The target is a bacterial homolog of the copper homeostasis protein CutC, possibly just one domain of it. The binder, a nanobody, is modelled against a site formed mainly by two helices and their neighboring loops.

Target sequence: MKLEVCCYSAESALIAEKSGANRIELCDNFLEGGTTPSYSTIEFTVKNLKIPVNVIIRPRGGDFLYSEIEYQIIKRDILQAKKLGANGVVTGFLKSNGEIDFRRTEEVVGLAKPMEVTFHRAFDMCKIRCWLYRN

Starting nanobody: QVQLVESGGGLVQAGGSLRLSCAASGFTGEINNAYWYRQAPGKEREWVAAIFRSGGETRYADSVKGRFTISRDNAKNTVYLQMNSLKPEDTAVYYCNVNVYLDDDTVGDYWGQGTQVTVSA

Here is the predicted structure of the unmutated complex.
């Protein structure tokens, strides 16, 4: 079983690693359920952790119905996370009817390679996650 | 100055093998993640393989899975791409890309100038 911890600062990410986390999701803005951390927060965390760092890419709280400007910002932030050495990104795109926006999703998966892309329909304040390890 | 020098390219018949090397120098830090990309004539540069610092995890593009292996030698600051069962479609300029930890606690992103791989039918 692998333990993923959602962290809202570089310092809490360091503590999570020390406490046995196997991967972290790095974000900012706890009160909005997590938004894109600053460039320097990503850089410091990637440099100083030995476990995988996945970065939340979310320019604002609220829904996943992003304007074109917001979408351009998301794509640029994904590229920056890659240049900084992140293992993956976490994002989400919906249409107004609540269905997944597959066009934006497909584009982002391609753009993010080789990083992992994890999709969420809602970002929760989550302190500890476990996921099934498949043998 | 930070330099990445690719080597090991050349001409090979289909079914053959090559081993590419990417030697990183000009810094006192260490390599973080490392990647190979390639660009065929008239096409966009595409990602081929990655090796992550954390846990040494590797990832491959679907077109090369099972044929290519990325590896690294941290003592030599060198990244390798072993290419087996080569196909004419693998013909491209291959580029090394690395994230480097610098002395000022920043992460730099650097590219090599590329090495040509040509696979003849």
């Amino acid at each position: 079983m692998k333990l993923e911890v959602c962290c809202y600062s570089a310092e809490s990410a360091l503590i999570a690693e020390k406490s046995g986390a196997n991967r972290i999701e790095l974000c900012d803005n706890f009160l909005e359920g997590g938004t894109t951390p600053s460039y320097s927060t990503i850089e410091f965390t990637v440099k100083n952790l030995k476990i995988p760092v996945n970065v939340i890419i979310r320019p604002r709280g609220g829904d996943f119905l992003y304007s074109e400007i917001e979408y351009q910002i998301i794509k640029r932030d994904i590229l920056q996370a890659k240049k900084l050495g992140a293992n993956g990104v976490v994002t989400g795109f919906l249409k107004s009817n609540g269905e997944i926006d597959f066009r934006r999703t497909e584009e982002v998966v391609g753009l993010a390679k080789p990083m992992e892309v994890t999709f969420h329909r809602a970002f929760d304040m989550c302190k500890i996650r476990c996921w099934l390890y498949r043998n | 100055q930070v330099q990445l020098v690719e080597s090991g390219g050349g001409l090979v018949q289909a079914g053959g093998s090559l081993r590419l090397s990417c030697a990183a120098s000009g810094f006192t830090g260490e390599i973080n993640n490392a990647y190979w990309y390639r660009q065929a004539p008239g096409k966009e540069r595409e990602w081929v393989a990655a090796i992550f610092r954390s846990g040494g995890e590797t990832r491959y593009a679907d077109s090369v899975k099972g044929r290519f292996t990325i590896s690294r030698d941290n003592a030599k600051n060198t990244v390798y791409l072993q290419m087996n069962s080569l196909k004419p479609e693998d013909t491209a300029v291959y580029y090394c890309n690395v994230n480097v930890y610098l002395d000022d606690d920043t992460v730099g992103d650097y590219w090599g100038q590329g090495t040509q791989v040509t696979v003849s039918a």

Numbering runs sequentially along each chain, without an antibody numbering scheme. Nothing here is measured at the bench: all structures and outcomes are computational predictions. Each candidate carries mutations in the nanobody and is compared with the parent, the best design up to that point.

## Candidate 1: A50S, Y101T, V107F

In the starting nanobody, Ala50 of CDR2 rests against target Pro114. In CDR3, Tyr101 hydrogen-bonds to the backbone of target Val46 and lies against Lys47, while Val107 contacts target Glu43 and Leu84, with a backbone hydrogen bond to Glu43.

With all three replaced, predicted affinity decreases sharply. No reliable pose emerges, and the loss cannot be assigned to any single mutation.

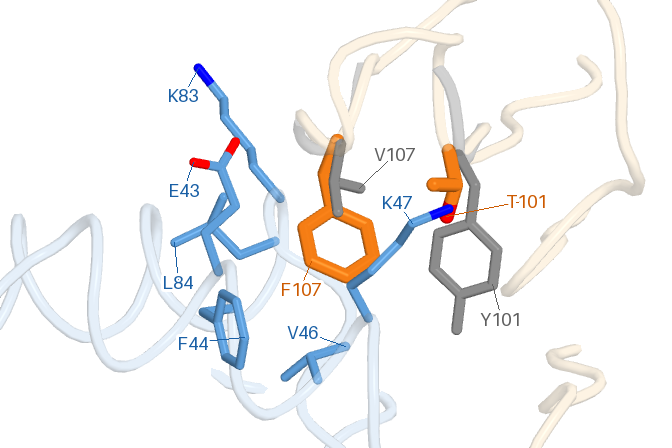
V107F and Y101T overlaid on the parent's pose near target Glu43, Lys47 and Leu84, with old side chains gray, new ones orange and target residues blue. Dashes in these pictures mark polar contacts in a single prediction; the text goes by what most predictions agree on, which may be fewer bonds.

## Candidate 2: V107T

Here only Val107, beside target Glu43 and Leu84, changes. The candidate is predicted to bind more tightly and becomes the parent.

Thr107 keeps valine's contacts and adds a hydrogen bond to Glu43. Threonine has nearly the shape of valine, with a hydroxyl replacing one methyl, so it probably suits a spot bordered by both a carboxylate and a leucine.

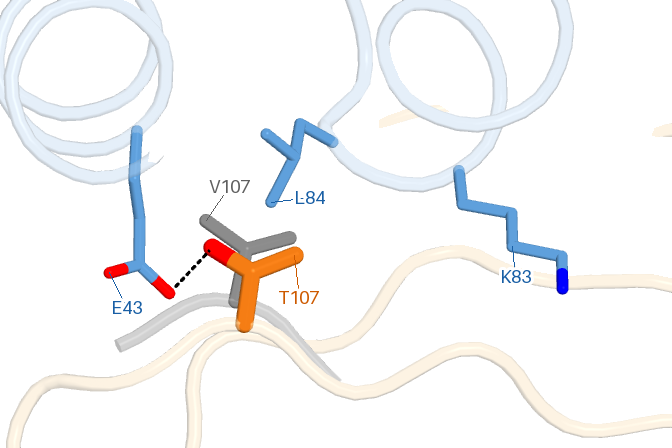
V107T beside target Glu43, Lys83 and Leu84.

## Candidate 3: N33S

Asn33 in CDR1 donates a hydrogen bond to the backbone of target Gly85. With serine in its place, the nanobody is predicted to bind far more weakly.

The complex can no longer be modelled with confidence. Serine is polar but shorter, and may fail to reach the backbone that the asparagine amide holds.

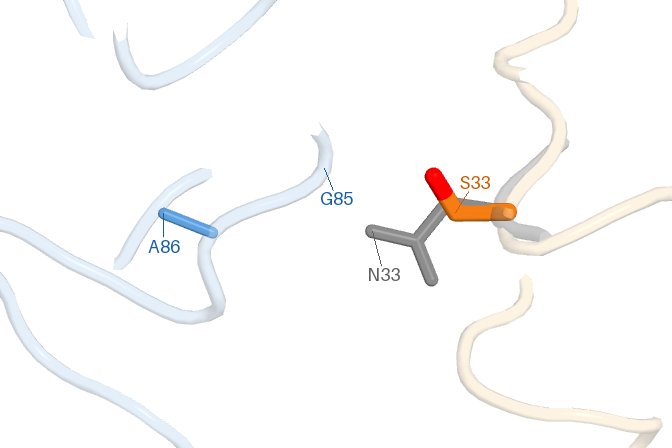
N33S beside target Gly85 and Ala86.

## Candidate 4: Y35W, R59F

Binder Tyr35 lies against target Pro114, and binder Arg59 hydrogen-bonds to the backbone of target Asn87 and Pro114. A large decrease in predicted affinity follows their replacement.

The pose is too uncertain to interpret. Phenylalanine cannot make arginine's hydrogen bonds, and tryptophan may crowd the proline, but neither is tested alone.

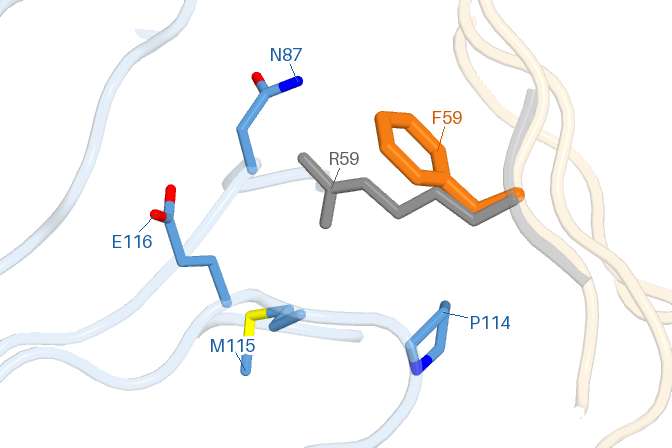
R59F overlaid on the parent's pose near target Asn87, Pro114 and Glu116.

## Candidate 5: F52V, T106I, D109F

Phe52 in CDR2 covers target Asn87 and Pro114. In CDR3, Thr106 grazes target Glu43 and Asp109 leans on target Lys83. This candidate is predicted to bind much more weakly.

It has no dependable pose. Losing the aromatic surface at 52 or the negative charge near Lys83 could matter, though the effects cannot be separated.

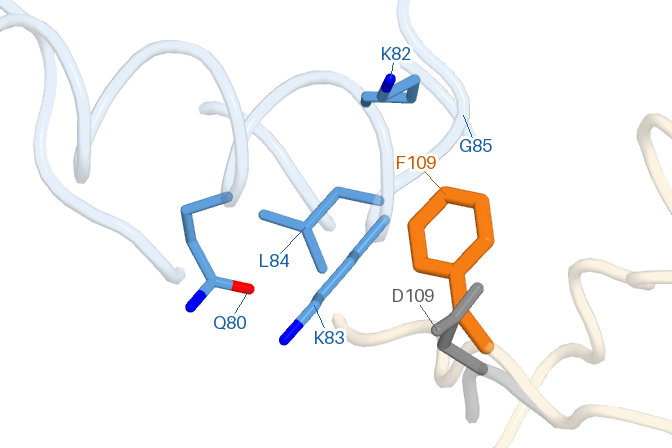
D109F overlaid on the parent's pose near target Lys82, Lys83 and Leu84.

## Candidate 6: S54N, Y101E

Ser54 in CDR2 touches target Ile51 and Pro52 and hydrogen-bonds to Asn87. Binder Tyr101 bridges target Val46 and Lys47. Predicted affinity increases, and both mutations pass into the new parent.

Asn54 hydrogen-bonds to the backbone of target Val46, Leu49 and Ile51, contacts Lys50 and Ile51, and bonds to Asn87 through its own backbone. Glu101 gives up the Val46 bond but stays against Lys47. Binder Arg53 now also touches Lys47, and binder Gly55 pairs backbone to backbone with Lys50. An amide satisfying exposed backbone at a helix end is a plausible source of the gain, although Y101E may contribute.

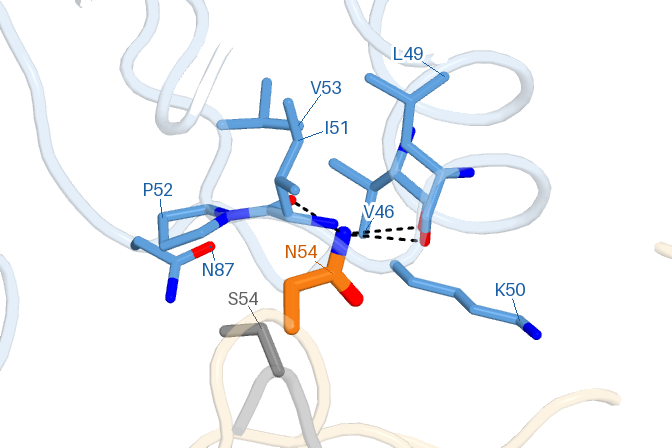
S54N among target Val46, Leu49, Lys50, Ile51 and Asn87.

## Candidate 7: N99I, E101F

In CDR3, Asn99 hydrogen-bonds to the backbone of target Lys83, and Glu101 lies along target Lys47. Making both hydrophobic leaves predicted affinity about the same, so the parent stays.

Ile99 rests against Lys83, and Phe101 against Val46 and Lys47. Binder Thr107 recovers its hydrogen bond to Glu43, absent in the parent, while binder Arg53 stops resting on Lys47. Nonpolar contact with the lysines' hydrocarbon stems may offset what is lost.

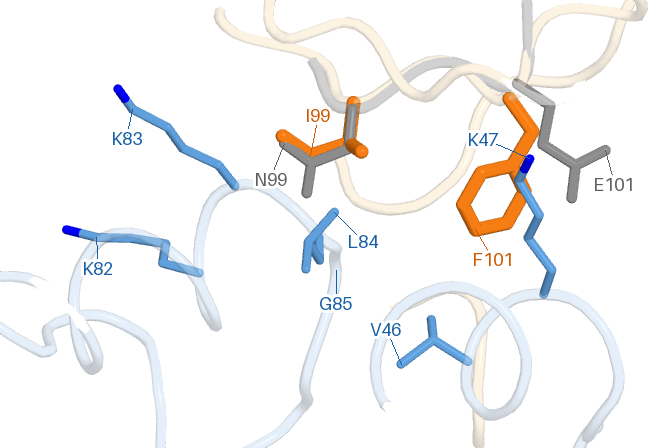
N99I and E101F near target Val46, Lys47 and Lys83.

## Candidate 8: Y35Q, N54G

Binder Tyr35 sits on target Pro114, while binder Asn54 bonds to the backbone of target Val46, Leu49 and Ile51. The double mutant is predicted to bind far more weakly.

Gln35 still touches Pro114, but Gly54 retains only the backbone bond to Asn87. Binder Thr107 loses its packing against Glu43 and Leu84, and binder Arg53 approaches the like charge of Lys50. Removing the amide network is a likely cause, though losing the tyrosine ring may also count.

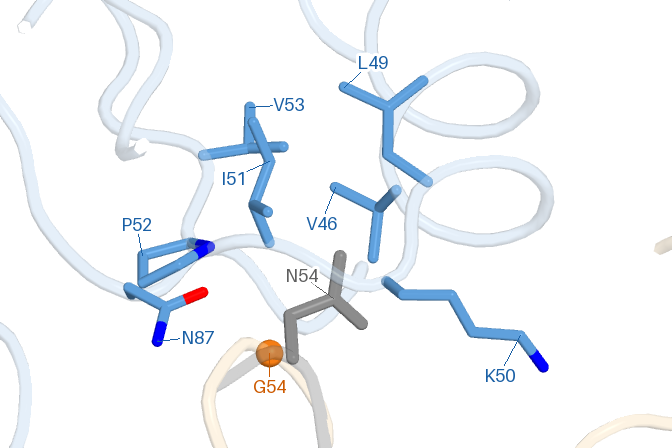
N54G near target Val46, Leu49, Ile51 and Asn87.

## Candidate 9: T106E

Thr106 in CDR3 only brushes target Glu43 and Lys47. Glutamate at this position decreases predicted affinity.

Glu106 finds no lasting partner. Binder Thr107 loses its backbone bond and packing with Glu43, and binder Asn99 its bond to Lys83, despite new CDR2 contacts with target Pro52, Ala86 and Asn87. The mutation seems to unsettle CDR3, perhaps through repulsion from Glu43 or a change in loop shape.

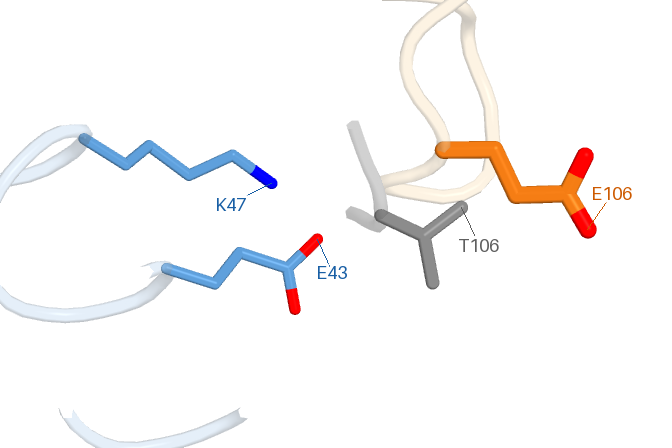
T106E near target Glu43 and Lys47.

## Candidate 10: N32D, E101Q

Asn32 in CDR1 makes glancing contact with target Lys47, which binder Glu101 touches more fully. Predicted affinity is essentially unchanged, and neither mutation is kept.

Asp32 makes no persistent contact, Gln101 remains against Lys47, and the Thr107 bond to target Glu43 reappears. Position 101 apparently does not need a negative charge.

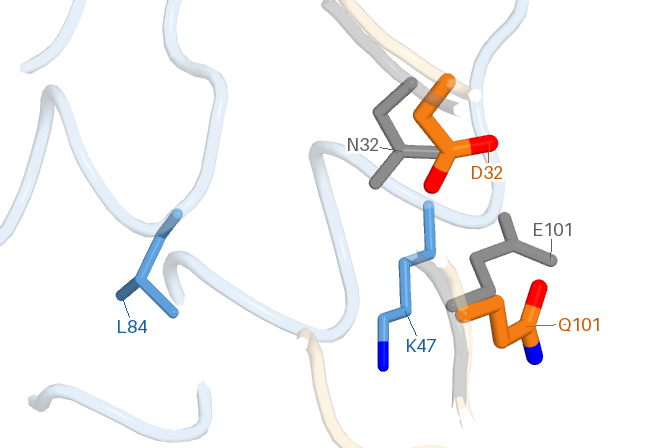
E101Q and N32D near target Lys47 and Leu84.

## Candidate 11: N99I, E101F, D105G

The pair facing target Lys83 and Lys47 returns, along with a mutation of binder Asp105, whose backbone hydrogen-bonds to Lys47. The candidate is predicted to bind about as tightly as the parent, which is retained.

Ile99 and Phe101 sit as in candidate 7, and Gly105 just skims target Glu43 and Lys47. Binder Thr107 trades packing on Glu43 for a hydrogen bond, and Arg53 again loses its packing on Lys47. The Asp105 side chain seems dispensable in this setting.

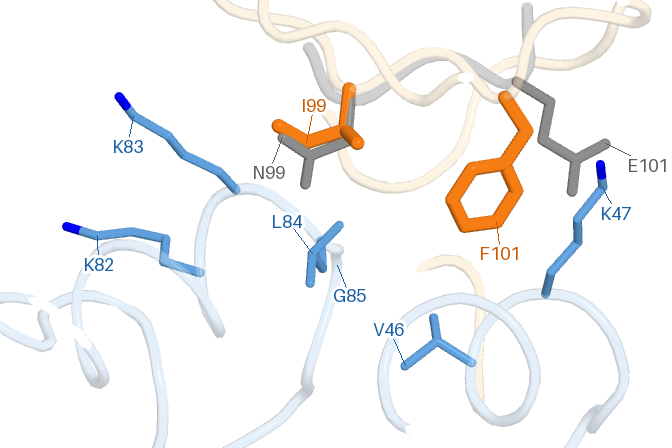
N99I and E101F near target Val46, Lys47 and Lys83.

## Candidate 12: N33Y, R53Y, D105Y

Binder Asn33 bonds to the backbone of target Gly85, binder Arg53 to that of Val46, Lys47 and Leu49, and binder Asp105 to Lys47 through its own backbone. With tyrosine at all three, predicted affinity decreases steeply.

No trustworthy pose results. Bulky rings probably cannot reproduce the bonds from 33 and 53 to the target's backbone. This agrees with the sensitivity of Asn33 in candidate 3, without singling it out.

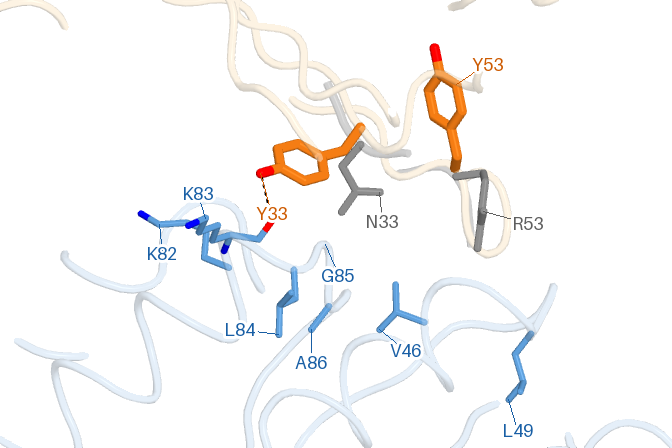
R53Y and N33Y near target Val46, Leu49, Gly85 and Ala86.

## Candidate 13: T106V, D109G

Binder Thr106 lies at the fringe of target Glu43 and Lys47, and binder Asp109 against target Lys83. This variant is predicted to bind more weakly.

Val106 lightly touches Glu43 and Lys83, while Gly109 has no stable contact. Binder Glu57 gains a bond to target Asn87, but Glu101 and Thr107 lose their packing on Lys47 and Glu43, respectively. Either mutation could be loosening CDR3.

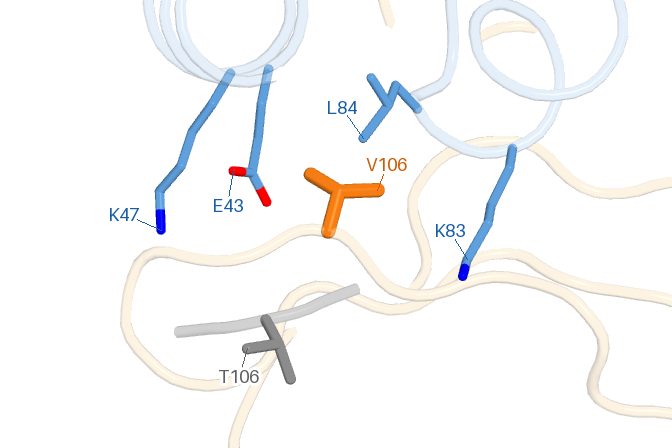
T106V near target Glu43, Lys47 and Lys83, with the parent overlaid on the new pose.

## Candidate 14: N32G

Binder Asn32, at the edge of target Lys47, becomes glycine. There is no appreciable change in predicted affinity, and the parent stands.

Gly32 makes no regular contact, and the Thr107 bond to target Glu43 is seen again. The asparagine side chain appears to contribute little.

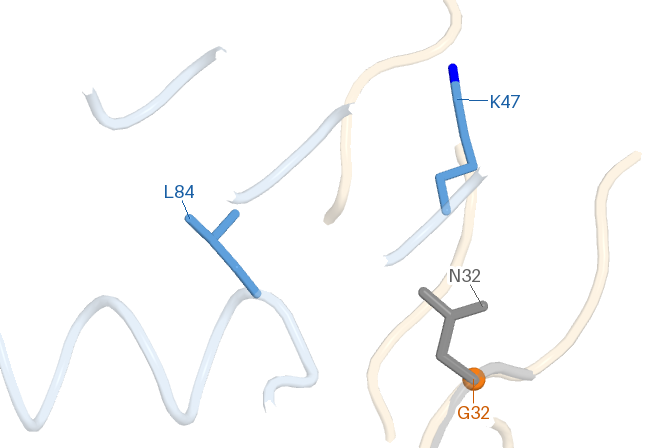
N32G near target Lys47 and Leu84.

## Candidate 15: N32G, N99I, E101F

This candidate combines the mutations of candidates 7 and 14, replacing Asn32 and Glu101 near target Lys47 and Asn99 at target Lys83. It is predicted to bind more tightly, and all three are kept.

Ile99 lies against Lys83 and Phe101 against Lys47, while Gly32 has no consistent contact. Binder Asn33 gains a bond to the backbone of target Ala86, and Thr107 bonds to Glu43. Glycine may let CDR1 settle beside the new hydrophobic residues, but the contacts do not fully explain why two neutral changes help together.

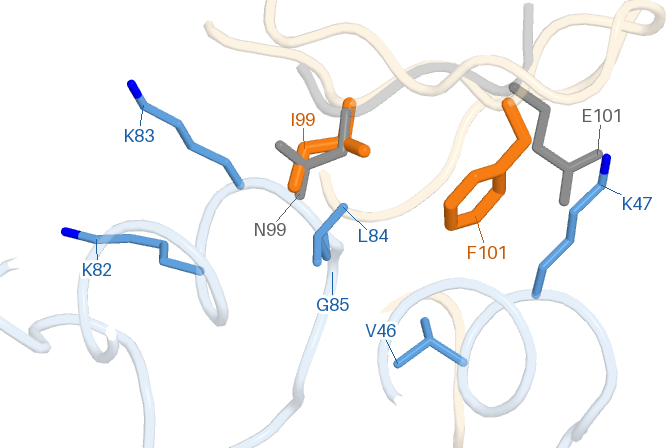
N99I and E101F near target Val46, Lys47 and Lys83.

## What the target asks of a binder

Candidate 15 is the best design overall. It carries N32G, S54N, N99I, Y101F and V107T, has a confidently modelled interface, and is predicted to bind far more tightly than the starting nanobody.

Final nanobody: QVQLVESGGGLVQAGGSLRLSCAASGFTGEIGNAYWYRQAPGKEREWVAAIFRNGGETRYADSVKGRFTISRDNAKNTVYLQMNSLKPEDTAVYYCNVIVFLDDDTTGDYWGQGTQVTVSA

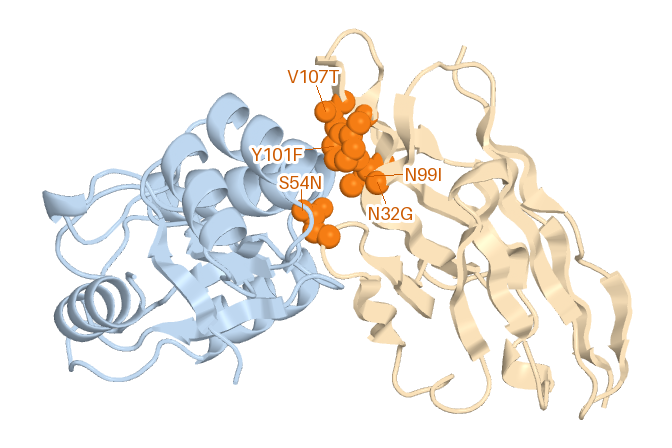
The final complex, with the target pale blue, the nanobody pale orange and side chains that differ from the start as orange spheres.

The predictions favor hydrogen-bond donors that reach the target's exposed backbone: binder Asn33 at Gly85 and Ala86, Arg53 and Asn54 along Val46 to Ile51, and Arg59 at Asn87 and Pro114. Target Pro114 remains enclosed by binder Tyr35, Trp47, Ala50 and Phe52, although their individual roles are untested.

In CDR3, the models prefer threonine at 107, between target Glu43 and Leu84. Hydrophobic side chains at 99 and 101 suit target Lys83 and Lys47, with a gain seen only alongside Gly32. Binder Asp109 stays against Lys83, and Asp105 forms a salt bridge with Lys47, though it was replaceable in an earlier candidate.

The clearest things to avoid, on these predictions, are shortening Asn33 to serine and placing glutamate at 106. Stripping the side chains from 54 or 109, or exchanging the backbone-binding arginines for aromatics, also looks unfavorable, but that evidence comes only from combined mutations.